Biochemist: A lone histidine lies among the greasy strand residues of this site, on a Janus/Ocnus family protein from Strongyloidea. The binder is a nanobody, numbered sequentially rather than by an antibody scheme.

The target is: MPLADVPDVDIDPSGTFKYILIKCTDNSTKEEKHIVRGYYKCHFHADVLKVAREAVGSAFKLKCVGGGRIKHDNAAKDILVYGYSQV

The starting design is: QVQLVESGGSLVQPGGSLRLSCAASGRTDSIKAVGWFRQAPGKEREFVAAILWLVSLANYADSAKGRFTLSRDNTKNTVYLQMNSLKPDDTAVYYCAASEQFELSPDESEYAYWGQGTQVTVSS

Co-folded model of the target and the binder:
Amino acid sequence: MPLADVPDVDIDPSGTFKYILIKCTDNSTKEEKHIVRGYYKCHFHADVLKVAREAVGSAFKLKCVGGGRIKHDNAAKDILVYGYSQV
Amino acid sequence: QVQLVESGGSLVQPGGSLRLSCAASGRTDSIKAVGWFRQAPGKEREFVAAILWLVSLANYADSAKGRFTLSRDNTKNTVYLQMNSLKPDDTAVYYCAASEQFELSPDESEYAYWGQGTQVTVSS
Repeated sequence: MPLADVPDVDIDPSGTFKYILIKCTDNSTKEEKHIVRGYYKCHFHADVLKVAREAVGSAFKLKCVGGGRIKHDNAAKDILVYGYSQV
Repeated sequence: QVQLVESGGSLVQPGGSLRLSCAASGRTDSIKAVGWFRQAPGKEREFVAAILWLVSLANYADSAKGRFTLSRDNTKNTVYLQMNSLKPDDTAVYYCAASEQFELSPDESEYAYWGQGTQVTVSS
């Protein structure tokens, strides 16, 4: 799977939840991009990172560089991103 | 410091399209989010849209949803606002603004750097 096929954003469609900002590195090409992951049922940054690692697989190195909160209402097309802290 | 320069503002007929550009220079590695605001004559400046610098996650004001699209070109340190289906009510000076905070905020007080603005006029 090429790096371009890793989704830039994968977040739950509704709720207020923690997100993390991840530096995603392709282990073979060394290309990098930033991605955002956030899931309502994850209570800690480590939980979110574990889900992300399982989804993208071992071809990529994932490093959490920070996180915060998202308030998302996809039905209304509203989103707030706030409370960022760098790791 | 960060410098922002807007361009692309023009006179256009109702129903037309324009693409605005916001070119960033200086310490662009400190930018985390870019927003667009607009001010019509005699009105307060209002939020149009904002996008995160590192990922393409954006939020739009109700007046912009479905008609305006933000994008970024990291190789040029530039954010674009594609405006379609323009209406006379869209006539304003459009400002880009940048934040060092990784926040997707409609609140203009959260943005530390501002461009000088580009005029968009929608008139028959």

How do they meet?

Structural biologist: Every structure and outcome here is computed, so the verdicts reflect predicted interface scores and no measured affinity. The binder's CDR2 covers that histidine, His34, along with the target's Val36 and Ile79. CDR3 pairs with the strand at Val81 and reaches Tyr19, Tyr82 and Tyr84.

Biochemist: What does Leu54Phe do in CDR2?

Structural biologist: It ranks lower than the start. Either side chain rests against the target's His34, so the contacts don't explain the drop.

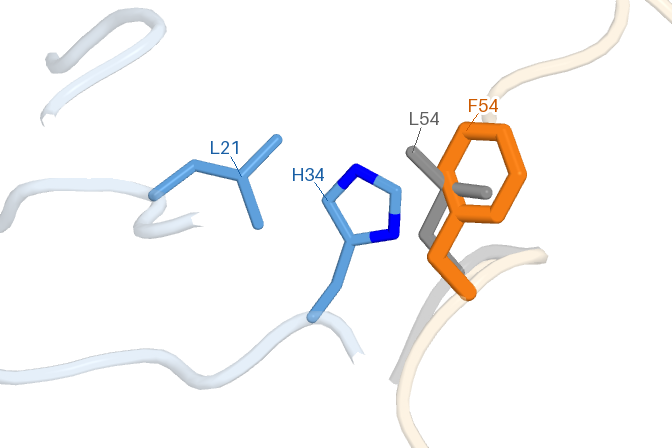
Leu54Phe beside Leu21 and His34, with the old side chain gray, the new one orange and target residues blue. Each close-up shows one of several predicted models, with close polar atoms joined by dashes; the text counts only contacts that most of the models share.

Biochemist: And Val34Met/Asn59Lys, in CDR1 and CDR2?

Structural biologist: That scores above the start and becomes the parent sequence. Neither Val34 nor Met34 steadily touches the target. Lys59 keeps asparagine's packing and backbone hydrogen bond with the target's Ile79, and takes over a salt bridge to Asp78 from the binder's Lys65. The binder's Asp62 also stops crowding that like charge. Better charge pairing is plausible, though neither swap is tested alone.

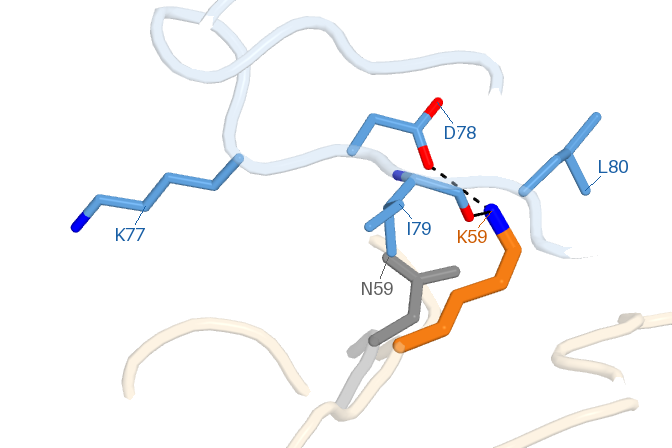
Asn59Lys with target residues Lys77, Asp78, Ile79 and Leu80.

Biochemist: How about Val55Ile/Glu103Leu, in CDR2 and CDR3?

Structural biologist: The pair is predicted to be harmless, ranking level with the parent sequence, which stays. Ile55 keeps the target's His34, Ile35 and Val36 but loses Val9. Leu103 only grazes Val81, giving up glutamate's packing and its hydrogen bonds to the Gly83 and Tyr84 backbone. The binder's Phe102 gains Val81, perhaps compensating.

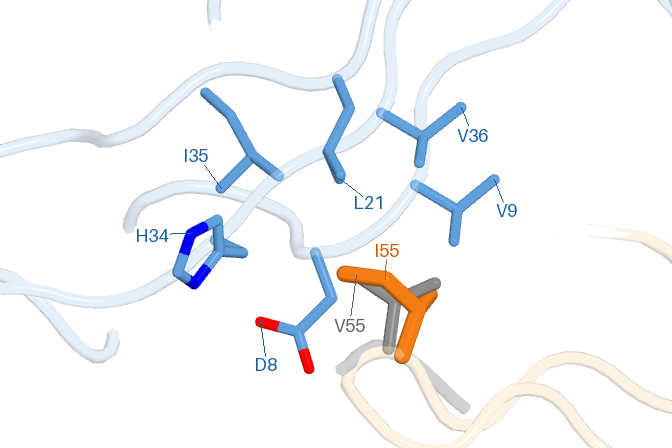
Val55Ile with target residues including Val9, His34, Ile35 and Val36.

Biochemist: What happens with Leu104Met in CDR3?

Structural biologist: Predicted binding is weaker. Leucine packs on the target's Val81 and hydrogen-bonds to it, backbone to backbone. Methionine keeps only the packing, and the binder's Phe102 and Glu103 lose contacts too. Leucine's compact, branched shape may seat the loop better.

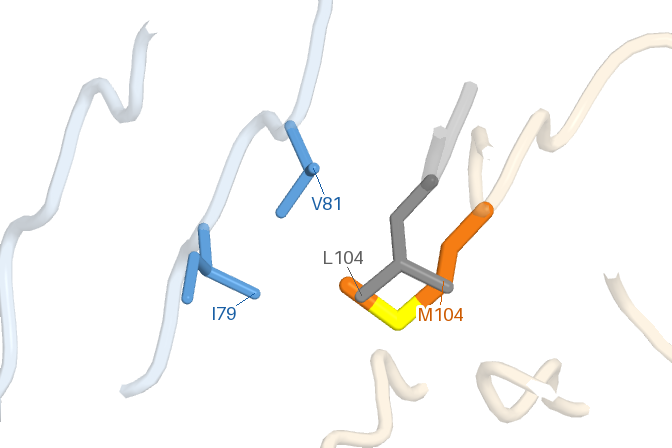
Leu104Met near the target's Ile79 and Val81.

Biochemist: And Pro106Ser, further along that loop?

Structural biologist: It is inferior by the score. Proline merely brushes the target's Leu80, and serine makes no lasting contact. Phe102 loses the target's Val36, and Glu103 loses Val81 and Tyr82, suggesting that proline's rigid ring holds CDR3 in shape.

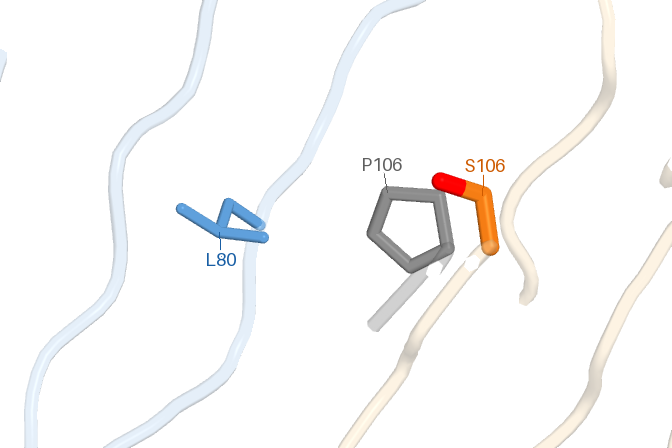
Pro106Ser near the target's Leu80.

Biochemist: How does Leu104Tyr fare?

Structural biologist: It scores far below the parent sequence. Tyrosine still lies against the target's Val81, but the backbone bond disappears, as does Glu103's packing there. The ring may fit poorly where the chains pair.

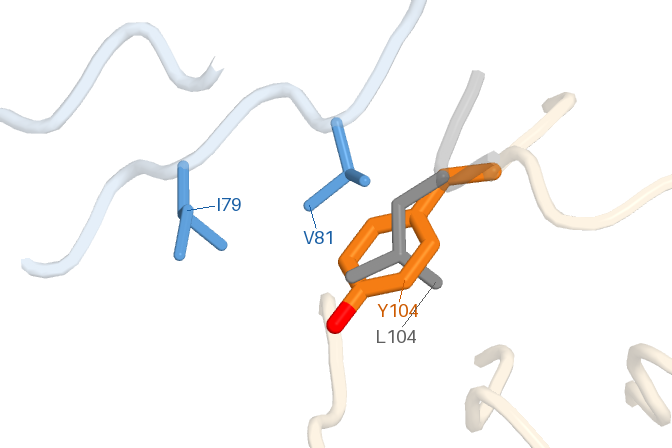
Leu104Tyr beside the target's Ile79 and Val81.

Biochemist: What about its neighbor, with Ser105Thr?

Structural biologist: This swap is predicted to be helpful and joins the parent sequence. Serine has no stable contact, while threonine lightly touches the target's Leu80 and Val81. Its extra methyl may fill a little space, and its branching may favor an extended backbone.

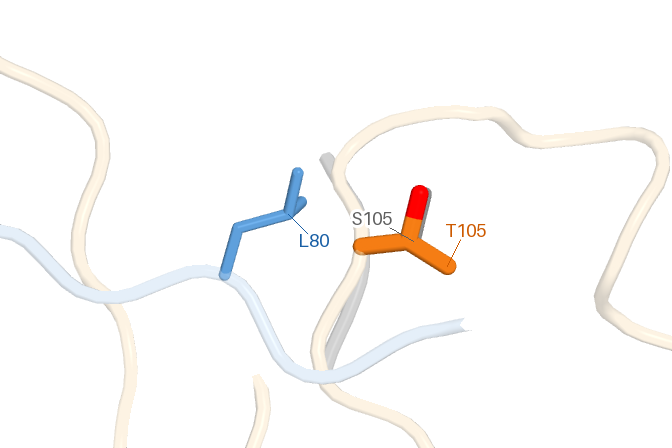
Ser105Thr near the target's Leu80.

Biochemist: Then Thr105Pro?

Structural biologist: Predicted binding is much weaker. Those light touches vanish, the binder's Lys32 and Gln101 leave the target's Tyr84, and Leu54 leaves Leu21. Proline restricts the backbone and lacks an amide hydrogen, so it may distort the loop.

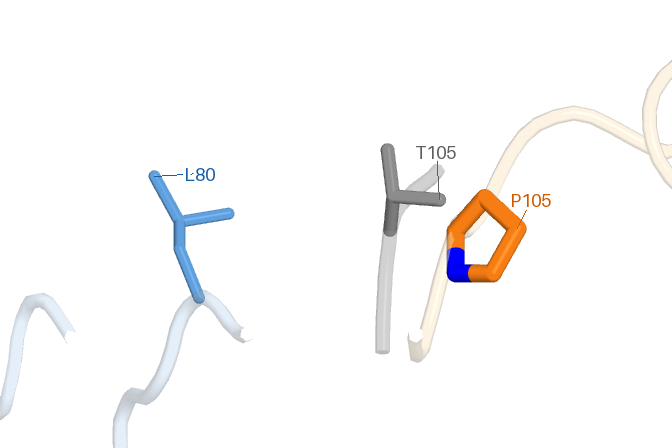
Thr105Pro near the target's Leu80.

Biochemist: What comes of Phe102Ile in CDR3?

Structural biologist: It ranks far lower. Phenylalanine spans the target's Tyr19, Leu21, Val36 and Tyr84, with a backbone hydrogen bond to Tyr19. Isoleucine retains only Tyr84. This broad hydrophobic patch seems to need the reach and flat face of a ring.

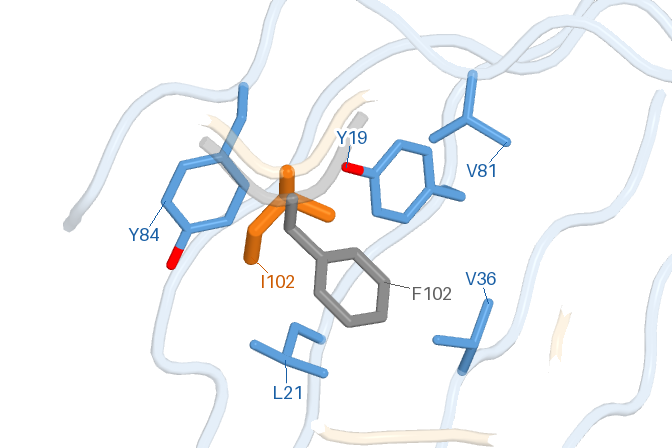
Phe102Ile among the target's Tyr19, Leu21, Val36, Val81 and Tyr84.

Biochemist: And Leu54Phe again, on the present parent sequence?

Structural biologist: This time it is superior by the score, and it is kept. Both side chains now touch the target's Leu21 as well as His34, and with phenylalanine the binder's Val55 gains Asp8. The intervening swaps may position CDR2 so that a ring fits. A swap's value can depend on its background.

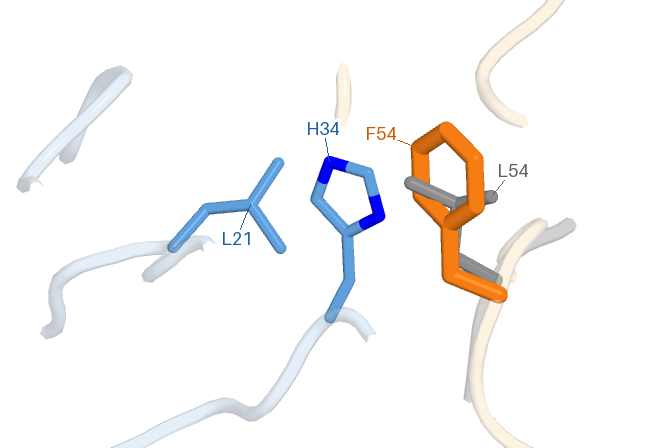
Leu54Phe with the target's Leu21 and His34.

Biochemist: What does Leu104Phe give?

Structural biologist: It is predicted to be very harmful. Phenylalanine preserves the packing and backbone bond with the target's Val81 and even adds Ile79. The contacts don't account for the loss, though it echoes tyrosine's result.

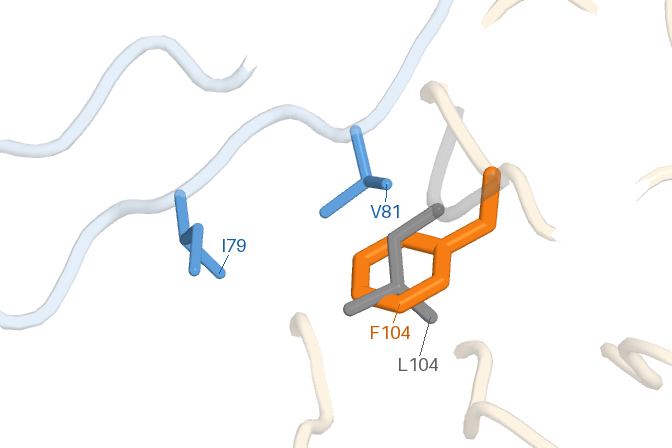
Leu104Phe against the target's Ile79 and Val81.

Biochemist: How does Leu57Phe/Pro106Thr compare, in CDR2 and CDR3?

Structural biologist: It scores far below the parent sequence. Phe57 adds the target's Val9 to leucine's Ile11 and Ile79, but Lys59 loses its salt bridge and hydrogen bond. Thr106 drops proline's faint contact with Leu80. A displaced CDR2 or a looser CDR3 could be responsible.

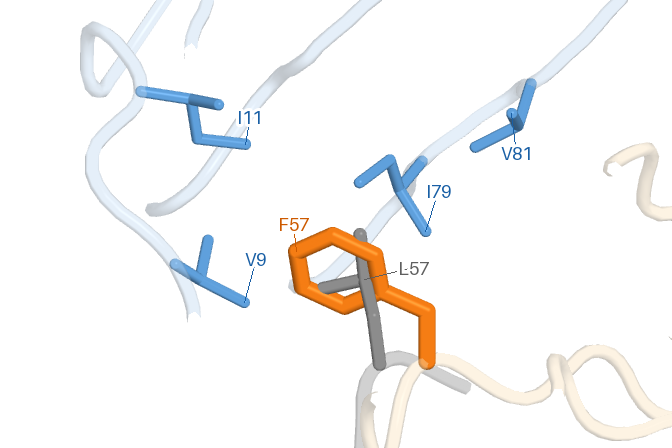
Leu57Phe with the target's Val9, Ile11, Ile79 and Val81.

Biochemist: And Leu104Met/Pro106Ser together?

Structural biologist: The combination ranks much lower, in line with each swap's earlier loss. Ser106 misses the target's Leu80, and Glu103 slips off Val81. Met104 keeps the backbone bond here, so that bond alone apparently cannot explain leucine's advantage.

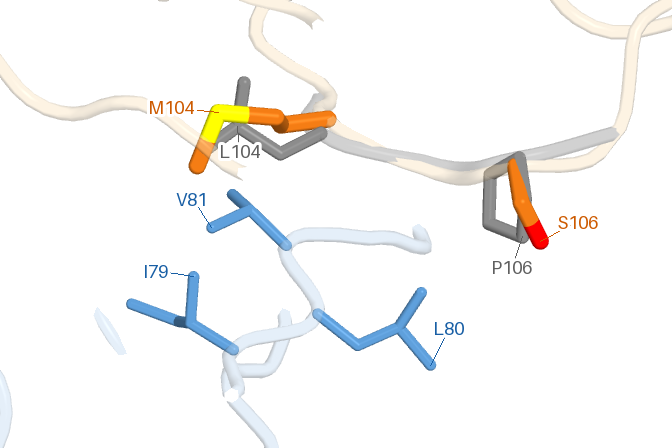
Leu104Met/Pro106Ser near the target's Ile79, Leu80 and Val81.

Biochemist: What about Phe54Ile/Glu103Ile?

Structural biologist: Predicted binding is far weaker. Ile54 holds the target's His34 but loses Leu21. Ile103 just skims Val81 and Tyr82, without glutamate's hydrogen bonds, and Phe102 loses its bond to Tyr19. Either swap could be to blame, particularly as an earlier pair removed Glu103 at no net cost.

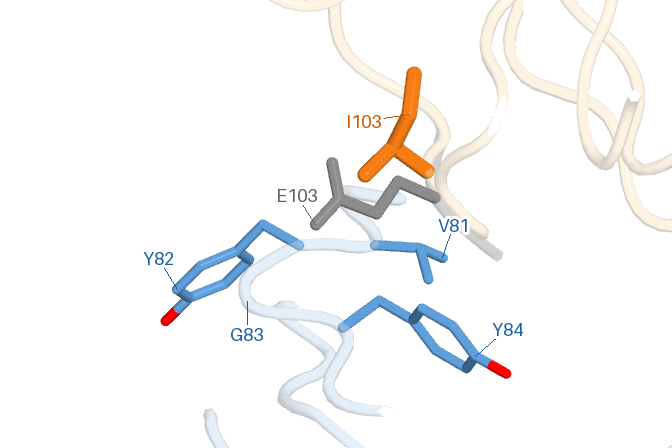
Glu103Ile beside the target's Val81, Tyr82, Gly83 and Tyr84.

Biochemist: How does the round with Glu103Asn/Leu104Trp turn out?

Structural biologist: It is greatly inferior by the score. The original pair grips the target from Val81 to Tyr84, but the variant has no reliable placement, so its contacts can't be read. Trouble with tryptophan would fit the other rings at 104, though asparagine may contribute.

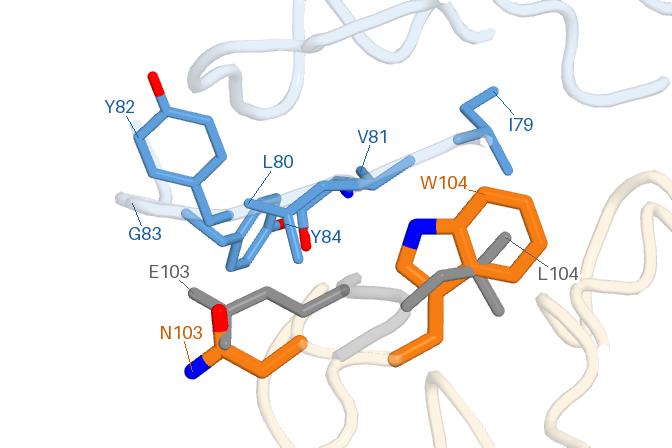
Glu103Asn/Leu104Trp laid onto the earlier design's pose, with target residues Ile79 through Tyr84.

Biochemist: And Phe54Gln/Leu104Gln?

Structural biologist: That scores far below the parent sequence. Gln54 keeps the target's His34 and loses Leu21. Gln104 retains leucine's contacts and adds a hydrogen bond to the Val81 backbone. Burying polar amides against greasy surfaces probably costs more than that bond repays, but their shares can't be separated.

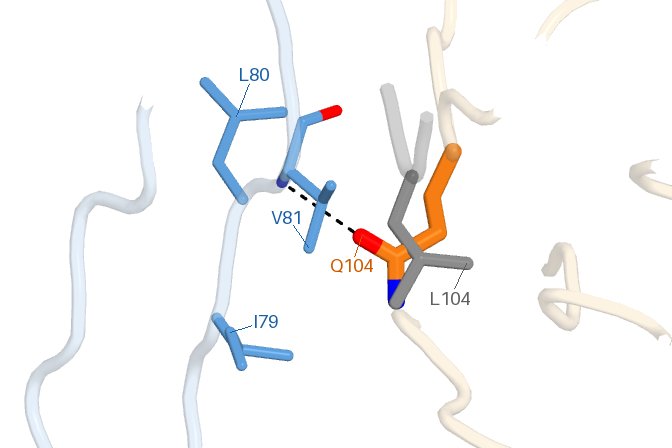
Leu104Gln with the target's Ile79, Leu80 and Val81.

Biochemist: What does Ala58Leu do in CDR2?

Structural biologist: It ranks about level and isn't carried forward. Both residues make only glancing contact with the target's Ile79, so the added bulk probably points away from the interface.

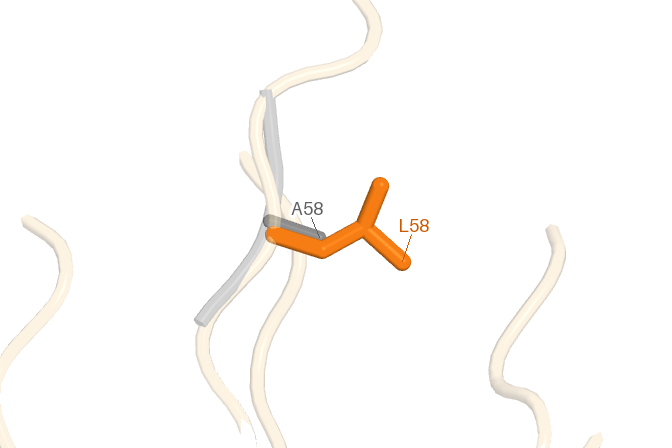
Ala58Leu, with no target residue close enough to be drawn.

Biochemist: And on either side of it, Leu57Ala/Lys59Arg?

Structural biologist: The pair is predicted to be strongly harmful. Alanine loses leucine's packing on the target's Ile11 and Ile79. Arginine stays positive, yet loses the Asp78 salt bridge and the hold on Ile79, only brushing Leu80. Lost hydrophobic support, a different side-chain geometry or both may be at fault.

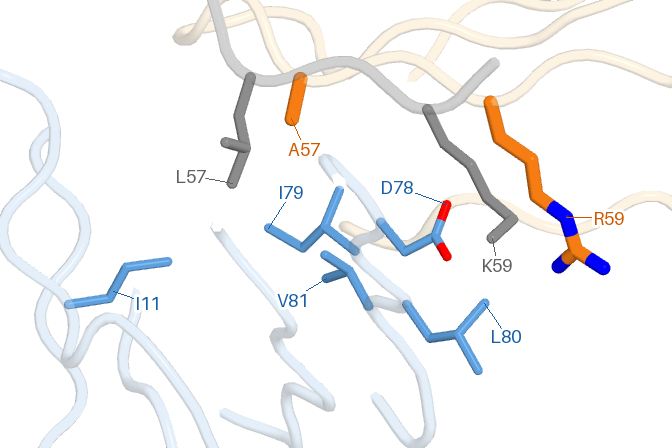
Leu57Ala/Lys59Arg with target residues including Ile11, Asp78, Ile79 and Leu80.

Biochemist: What about Lys32Met in CDR1?

Structural biologist: It ranks far lower. Lysine lies against the target's Tyr84, while the methionine variant can't be placed with confidence. A positive charge beside that aromatic ring may matter, but this is only an inference.

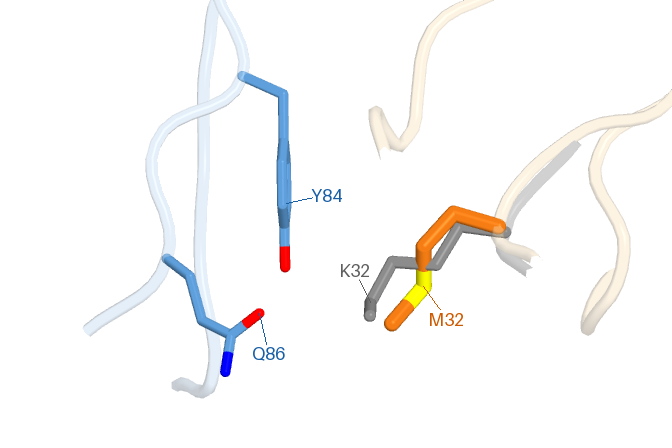
Lys32Met laid onto the earlier design's pose, near the target's Tyr84 and Gln86.

Biochemist: Which design comes out best overall?

Structural biologist: The one carrying Val34Met/Leu54Phe/Asn59Lys/Ser105Thr. It scores far above the start, with a confidently predicted interface.

Its sequence is: QVQLVESGGSLVQPGGSLRLSCAASGRTDSIKAMGWFRQAPGKEREFVAAILWFVSLAKYADSAKGRFTLSRDNTKNTVYLQMNSLKPDDTAVYYCAASEQFELTPDESEYAYWGQGTQVTVSS

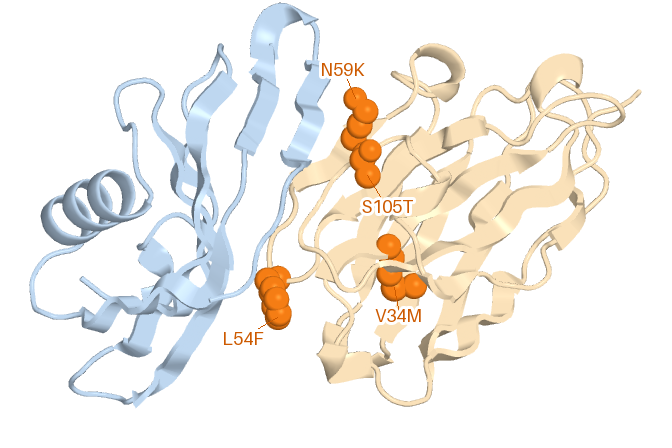
The whole final complex, with the target pale blue, the binder pale orange and side chains that differ from the start as orange spheres.

Biochemist: So what does this target want from a binder?

Structural biologist: The predictions favor closely fitted hydrophobic side chains with a few polar anchors. In CDR3, that means Phe102 across the target's Tyr19, Leu21, Val36 and Tyr84, and Leu104 paired with Val81, followed by Thr105 and Pro106, which probably shape the loop. Glu103 bonds to the target's backbone but isn't shown to be essential.

In CDR2, they favor Leu57 on the target's Ile11 and Ile79, Lys59 opposite Asp78 and, with the other retained swaps present, Phe54 over Leu21 and His34. Val55 adds packing on Val36, while position 58 looks tolerant. In CDR1, Lys32 is preferred against Tyr84.

They disfavor rings or methionine at 104, isoleucine at 102, proline at 105, serine at 106 and methionine at 32. Extra contacts are no guarantee of stronger predicted binding when the side chain's shape or polarity suits the site poorly.